# Nanobody mutations against a Coemansia Pop8-like protein

The target was a Coemansia protein containing a domain like that of Pop8, a subunit of ribonucleases P and MRP. Its site combined exposed strands with a neighbouring helix.

Target sequence: MDMEIDQHNSSAESAATFRTTISKQEFYYFSICLVTSDTTEIDPQQYHSYLEMILNRLHGAIGGGIPVDILNYEYPRATIRVPYNKYKAVWQAITIVPFRLLSGVDAHFQVLHGSAFAMGVSASSRKAPTSIIT

Starting nanobody: EVQLVESGGGVVQPGGSLRLSCAASGFTFSDYVMYWYRQAAGIERELIAAISDEDLTNYVDSVKGRFTISRDNSENTMYLQMNSLRAEDTGLYYCATFLELPGGSVAVYWGQGTLVTVSS

Predicted complex (target, then binder):
Amino acid sequence: MDMEIDQHNSSAESAATFRTTISKQEFYYFSICLVTSDTTEIDPQQYHSYLEMILNRLHGAIGGGIPVDILNYEYPRATIRVPYNKYKAVWQAITIVPFRLLSGVDAHFQVLHGSAFAMGVSASSRKAPTSIIT
Amino acid sequence: EVQLVESGGGVVQPGGSLRLSCAASGFTFSDYVMYWYRQAAGIERELIAAISDEDLTNYVDSVKGRFTISRDNSENTMYLQMNSLRAEDTGLYYCATFLELPGGSVAVYWGQGTLVTVSS
């Protein structure tokens, strides 16, 4: 769905300039985790480079050009934001494309949670019950 | 306590069908991505299918077109419909989910697995 209307433009009705923004969904959000046996933490710039690389590998140069913003980074997890019209392509890459870290160790991403709303991804910090099992 | 319990495995002939179930409890099932993995003898577990909390799906190429992942959030259950089964589909099938824990770590949870044997 694509709504390009900003109703506050000059041609709007003057006295009752009605500012109803029907939010077109501009972004989609994923909570993701890098899964690897390598215990060395990587910085967010390298993490982003891996996201770009798997998108390029799966979808070619168009995929590699998809803007991916890391909004919250707590290695090995990140909250990422992508254009809404590209989120299915990003989903495909971050669930199935394996790769190797610069160290040569195998890695892949996994998705915990996705939402068209930033609040839905913040809710991905909801706690599992008590036990920690790896 | 998080629990994942797989069922529906069995012995089938090549070309046959099976439907696996994964009953989940101890977390808000509808909020999380769910996964199917399989493990053949002597091989590491491999992802085969994923379903998002908003019903997006993905499959590895070797099962695409033959397997269908689905979920019923009212039953806290995920399914894997497996059609056109081949000998190479033989293995233990696990459901999995990745949950965020307090302090920012991520835990992976697995079921015990259900065995699928495609005899030829």

All structures and binding effects described here were computed, and none was measured. Residues are numbered sequentially along each chain, not by an antibody scheme.

In the starting model, the binder's CDR1 lay against the target strand around Leu112, CDR2 covered the helix around Trp91, and CDR3 reached across to Arg77. Each mutant was made from, and compared with, the best design at that point, called the parent.

## CDR2 beside target Tyr28 and Trp91

With S52T/E54D in place, the target was predicted to be engaged worse than by the parent. Binder Ser52 had rested against target Trp91, while binder Glu54 had touched and hydrogen-bonded to target Tyr28. The mutant could not be placed reliably. Threonine adds a methyl group and aspartate shortens the acid's reach, but their effects could not be separated.

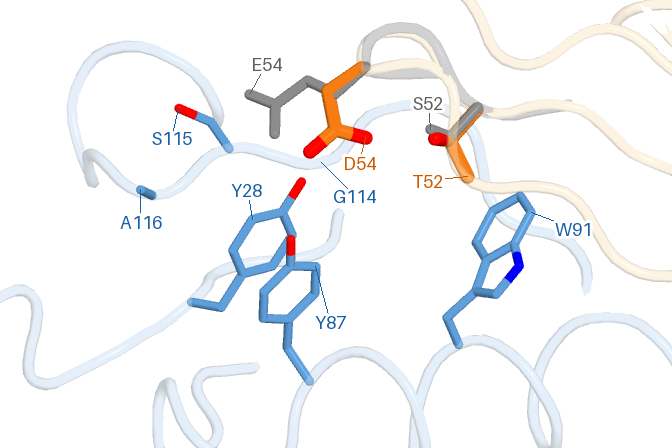
S52T/E54D laid onto the parent's pose near target Tyr28 and Trp91, with old side chains gray, new ones orange and target residues blue. Dashes in these pictures mark polar contacts in a single prediction; a bond that most other predictions lack is treated as absent in the text.

## CDR3 along the target strands

For G103S/V108E, the comparison with the parent predicted far better binding, and this mutant became the parent. Binder position 103 had no stable target contact before or after. Binder Glu108 just grazed target Gln110, where the valine had made no lasting contact, and binder Tyr35 lost its packing and hydrogen bond with Gln110. These contacts did not explain so large a gain.

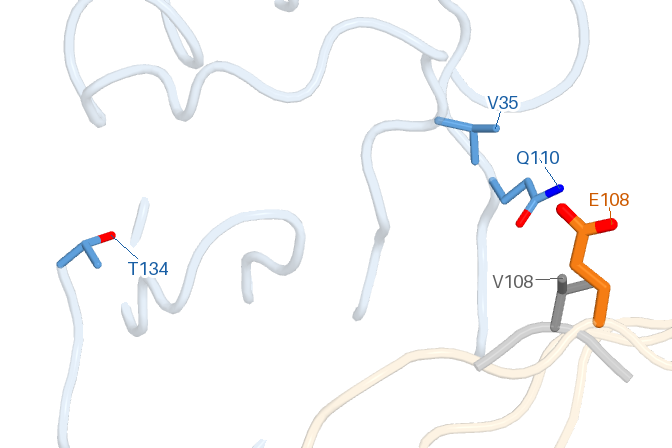
V108E with target Val35, Gln110 and Thr134.

What E100Y did to predicted binding was weaken it greatly. Binder Glu100 had lain against target Arg77 and formed a salt bridge with it, whereas the tyrosine mutant had no dependable placement. A bulky neutral ring probably suited this spot beside a positive charge less well than a flexible acid.

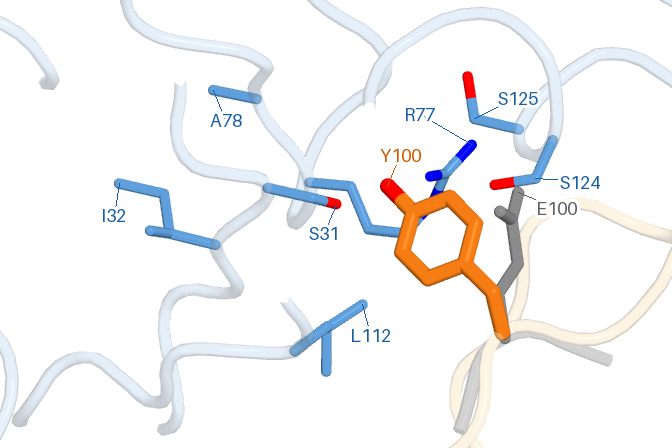
E100Y laid onto the parent's pose, with target Ser31, Arg77 and Leu112.

V106P was evaluated, and the verdict was a large predicted loss. Binder Val106 had nestled against target Cys33, Arg77 and Leu112, and with proline the complex became uncertain. Proline restricts the backbone and removes its amide hydrogen, which may have kept CDR3 from fitting this surface.

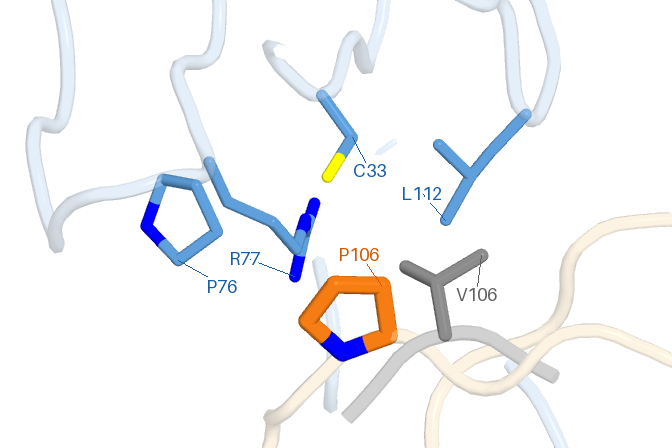
V106P with target Cys33, Pro76, Arg77 and Leu112.

## The Trp91 helix and the adjoining strand

As for S52T/N58F, the binder ended up with far worse predicted binding. Binder Asn58 had touched target Gln92 and Ile96 and hydrogen-bonded to Thr95 and the Gln92 backbone, while binder Ser52 had met Trp91. No clear binding mode emerged. A phenylalanine side chain cannot make those hydrogen bonds, though the threonine may also have contributed.

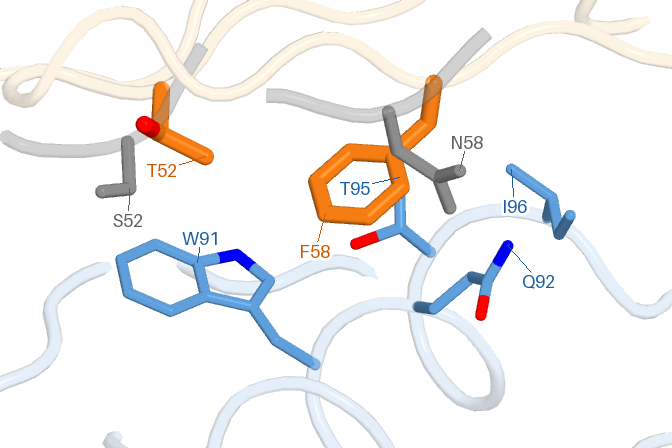
S52T/N58F with target Trp91, Gln92, Thr95 and Ile96.

Much weaker binding was computed for F98H/P102N. Binder Phe98 had covered target Gln110 and Leu112, and histidine kept only Gln110. Binder Pro102 had brushed target Ala128, and asparagine made similarly faint contacts from Lys127 to Thr130. Either a more polar ring or a less rigid loop could have been responsible.

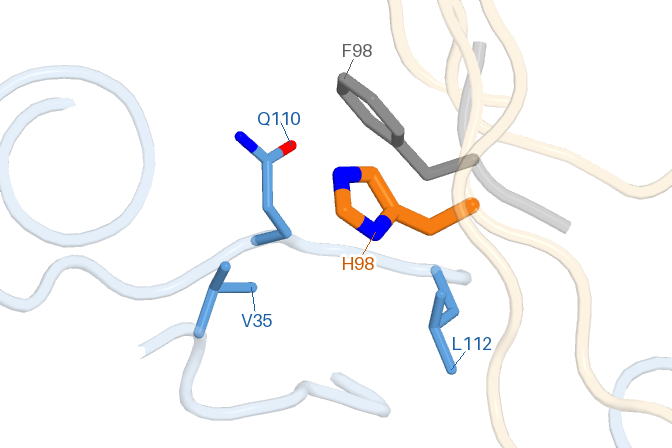
F98H with target Val35, Gln110 and Leu112.

With V33Y in place, modelled engagement of the target was far worse than the parent's. Binder Val33 had fitted among target Trp91, Val111 and Leu112, its backbone hydrogen-bonded to that of Leu112. The mutant found no convincing pose, which suggested that tyrosine was too large for this space between helix and strand.

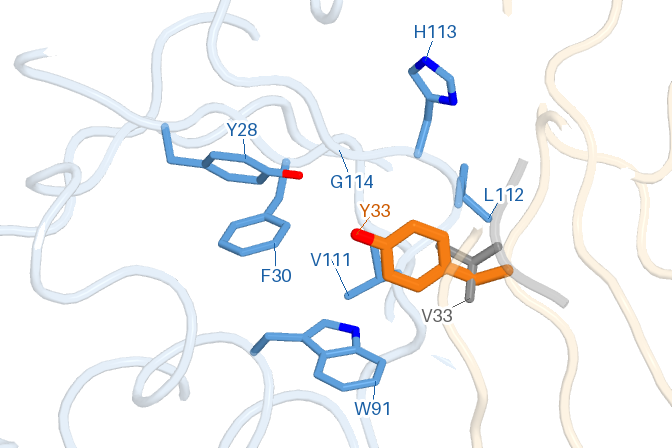
V33Y with target Trp91, Val111, Leu112 and their neighbours.

## The Tyr28 edge and the strand face

Set against the parent, E54A came out better in predicted binding and was carried forward. Binder Glu54 had packed against target Tyr28 and hydrogen-bonded to it, whereas alanine only skimmed it. The lost contacts did not account for the gain, although the bond may not have repaid the cost of drawing a charged side chain partly out of water.

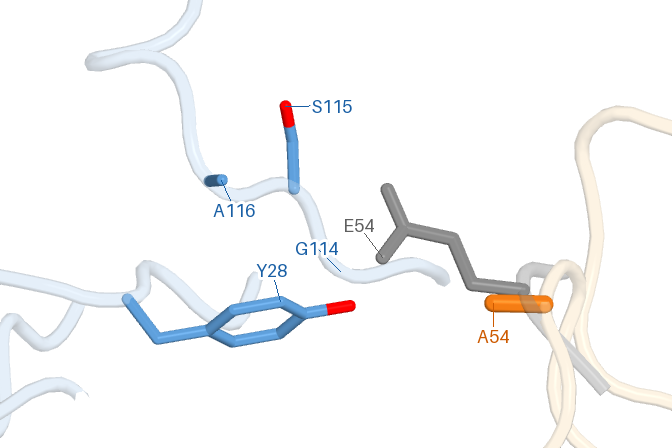
E54A with target Tyr28, Gly114, Ser115 and Ala116.

The predicted effect of F98N was to weaken binding sharply. In this parent, binder Phe98 leaned on target Gln110, and the asparagine mutant could not be positioned with confidence. Together with the earlier histidine mutant, this suggested that the position needed a large nonpolar side chain.

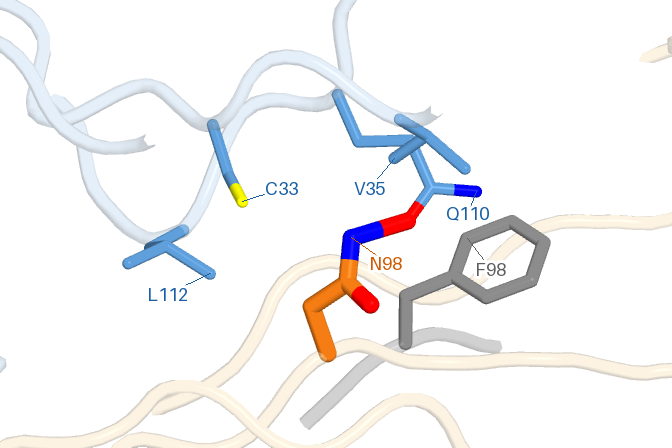
F98N with target Cys33, Val35, Gln110 and Leu112.

The computed verdict on Y35F/E100D was a heavy loss. Binder Tyr35 had hydrogen-bonded to the backbone of target Val111, and binder Glu100 had held its salt bridge to target Arg77. The mutant's placement was unresolved. Removing the hydroxyl ruled out the first bond and shortening the acid may have strained the second, but neither mutation was tested alone.

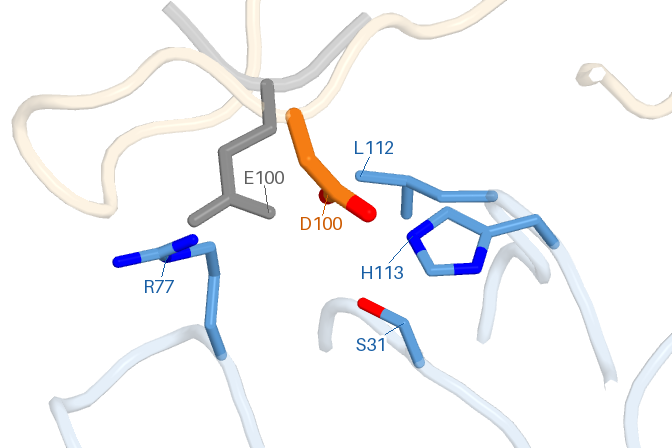
E100D laid onto the parent's pose, with target Ser31, Arg77, Leu112 and His113.

As for L101G, the binder ended up binding better in the prediction, and the mutant became the parent. Binder Leu101 had made no persistent target contact, whereas glycine hydrogen-bonded through its backbone to target Arg77, as binder Ser105 now did too. Binder Glu100 gave up its salt bridge but gained packing on target Leu112 and a hydrogen bond to His113, and binder Val106 left Leu112. Glycine's flexibility probably let the loop turn its backbone carbonyls toward the arginine.

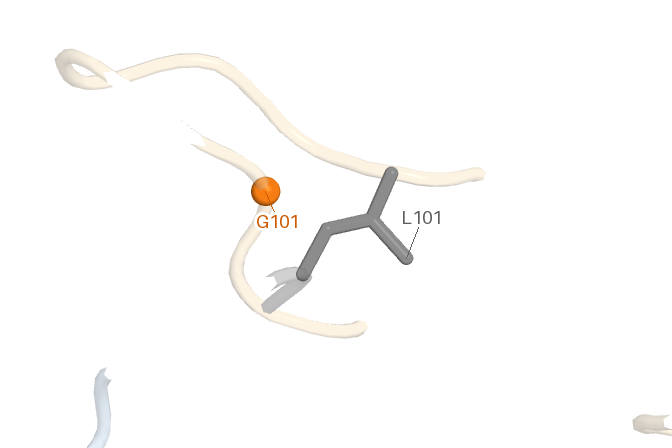
L101G, with no target residue close enough to be drawn.

## Around target Trp91

For V33W, the computation gave much weaker binding. Binder Val33 had still been packed against target Trp91, Val111 and Leu112, and no trustworthy pose was found with tryptophan. As with tyrosine, the likely cause was crowding at a point where the two backbones had to come close.

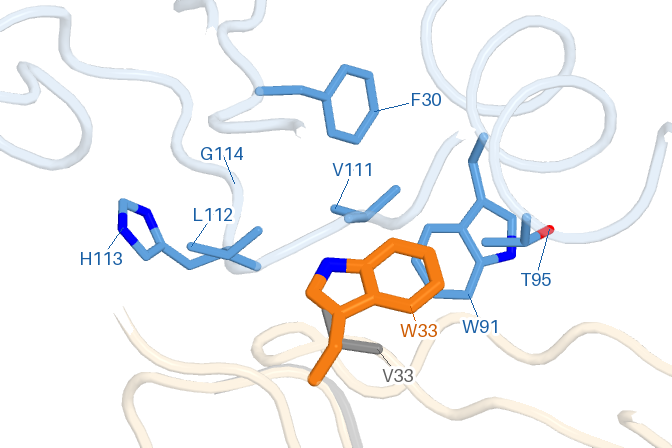
V33W laid onto the parent's pose, with target Phe30, Trp91, Val111 and Leu112.

With N58W in place, the binder was expected to engage the target far worse than the parent did. Binder Asn58 had lain against target Trp91, Gln92 and Ile96, with hydrogen bonds to Thr95 and the Gln92 backbone. The mutant's binding mode was uncertain. A large indole probably could not stand in for a compact amide that both donates and accepts hydrogen bonds.

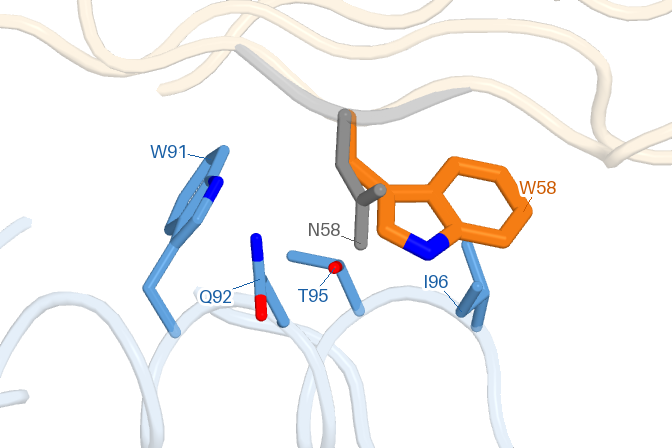
N58W laid onto the parent's pose, with target Trp91, Gln92, Thr95 and Ile96.

## CDR3 at target Arg77 and CDR1 at target Leu112

Compared with the parent, the reversion S103G was predicted to be about equivalent, so serine stayed. Binder Ser103 had lightly touched target Glu74 and Tyr75, while glycine made a backbone hydrogen bond to target Arg77. This hinted that V108E had supplied the earlier gain of G103S/V108E, although the loop had changed since then.

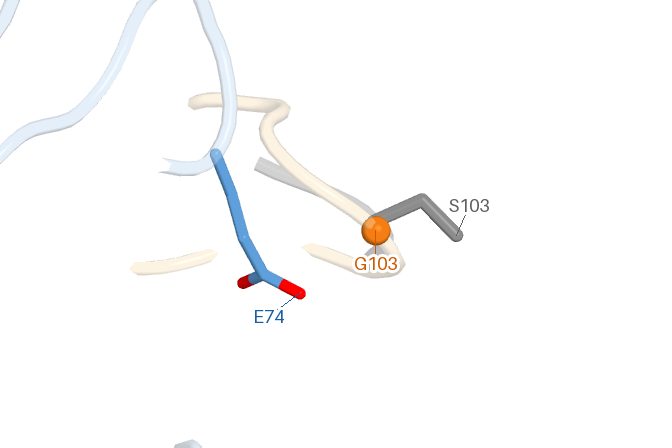
S103G with target Glu74.

What V33S did to modelled binding was weaken it severely. Serine kept the backbone hydrogen bond to target Leu112 but lost the valine's packing on Trp91, Val111 and Leu112. Binder Thr57 also lost its backbone hydrogen bond to Trp91. New contacts from binder Tyr32 and Phe98 to Leu112 did not compensate, which pointed to a need for the valine's nonpolar surface.

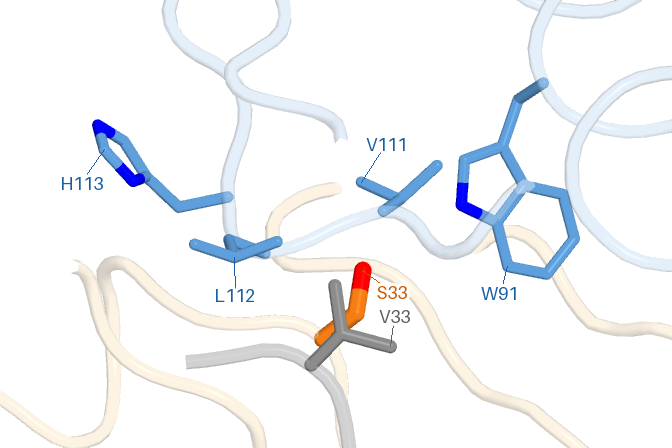
V33S with target Trp91, Val111, Leu112 and His113.

V33S/G101L was assessed as a large predicted loss. Binder Ser33 again kept only its backbone bond, and binder Thr57 again let go of target Trp91. The binder also lost the hydrogen bonds from positions 101 and 105 to target Arg77 and from Glu100 to target His113. It gained bonds from Tyr35 to target Gln110 and from Tyr37 to target His108, apparently too little to make up the difference. Since V33S alone had fared far worse than the parent, the leucine's share was unclear.

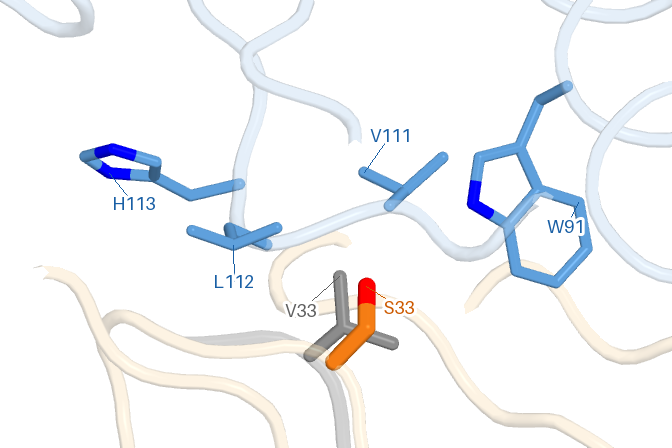
V33S in the double mutant, with target Trp91, Val111, Leu112 and His113.

As for V33F, predicted binding ended up far worse. The ring kept the backbone bond to target Leu112 and the packing on Trp91 and Val111, and reached further to Phe30, His113 and Gly114. However, binder Thr57 and Asn58 lost their hydrogen bonds to the target helix. The extra bulk appeared to make its contacts at the expense of CDR2's fit.

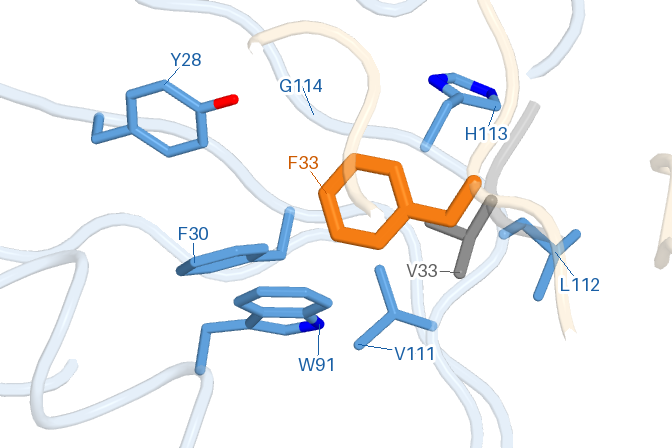
V33F with target Phe30, Trp91, Val111, His113 and Gly114.

Far weaker binding was computed for V106P, retried on the current parent. Binder Val106 had touched target Cys33 and Arg77, and proline retained only Cys33. Losses in both backgrounds suggested that proline distorted the loop's approach to the arginine.

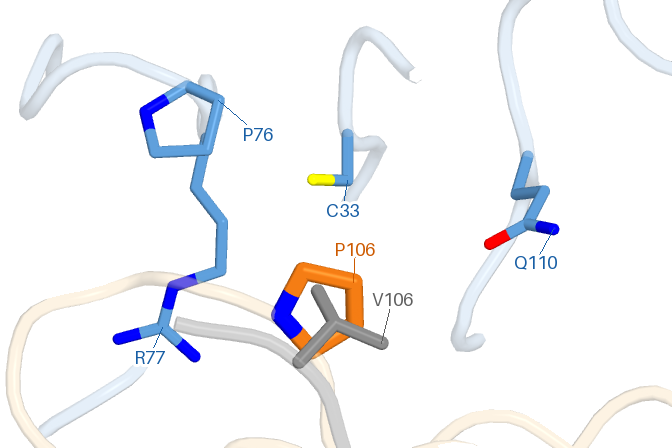
V106P with target Cys33, Pro76, Arg77 and Gln110.

## The whole interface

The best design was E54A/L101G/G103S/V108E. It was predicted to bind far better than the starting nanobody, and its interface was modelled with confidence.

Final sequence: EVQLVESGGGVVQPGGSLRLSCAASGFTFSDYVMYWYRQAAGIERELIAAISDADLTNYVDSVKGRFTISRDNSENTMYLQMNSLRAEDTGLYYCATFLEGPSGSVAEYWGQGTLVTVSS

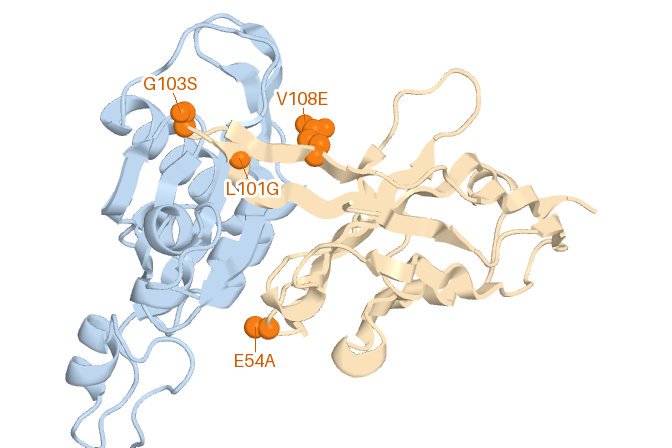
The final complex, with the target pale blue, the binder pale orange and the side chains that differ from the start as orange spheres.

At the centre, the predictions favored a compact nonpolar side chain at binder position 33, packed against target Trp91, Val111 and Leu112 and paired with the Leu112 backbone. Valine did far better there than serine or any aromatic residue tried. Along the helix they favored a small hydrogen-bonding amide, binder Asn58, while binder Ala50, Ser52 and Leu56 surrounded target Trp91. On the strand face they favored the nonpolar ring of binder Phe98 over target Gln110.

Around target Arg77, the preferred CDR3 had glutamate at 100, glycine at 101 and valine at 106, and offered backbone hydrogen bonds from positions 101, 104 and 105. At the binder's margins, alanine was preferred to glutamate at 54, serine and glycine served about equally at 103, and Glu108 probably helped. The final model also had binder Tyr35 bonded to the target Val111 backbone and binder Asp31 in a salt bridge with target Arg126, though neither was tested alone.

The predictions argued against aromatic bulk at binder positions 33, 58 and 100, polar replacements at 33 and 98, and proline at 106. Threonine at 52 remained suspect, having appeared only in double mutants that fared worse.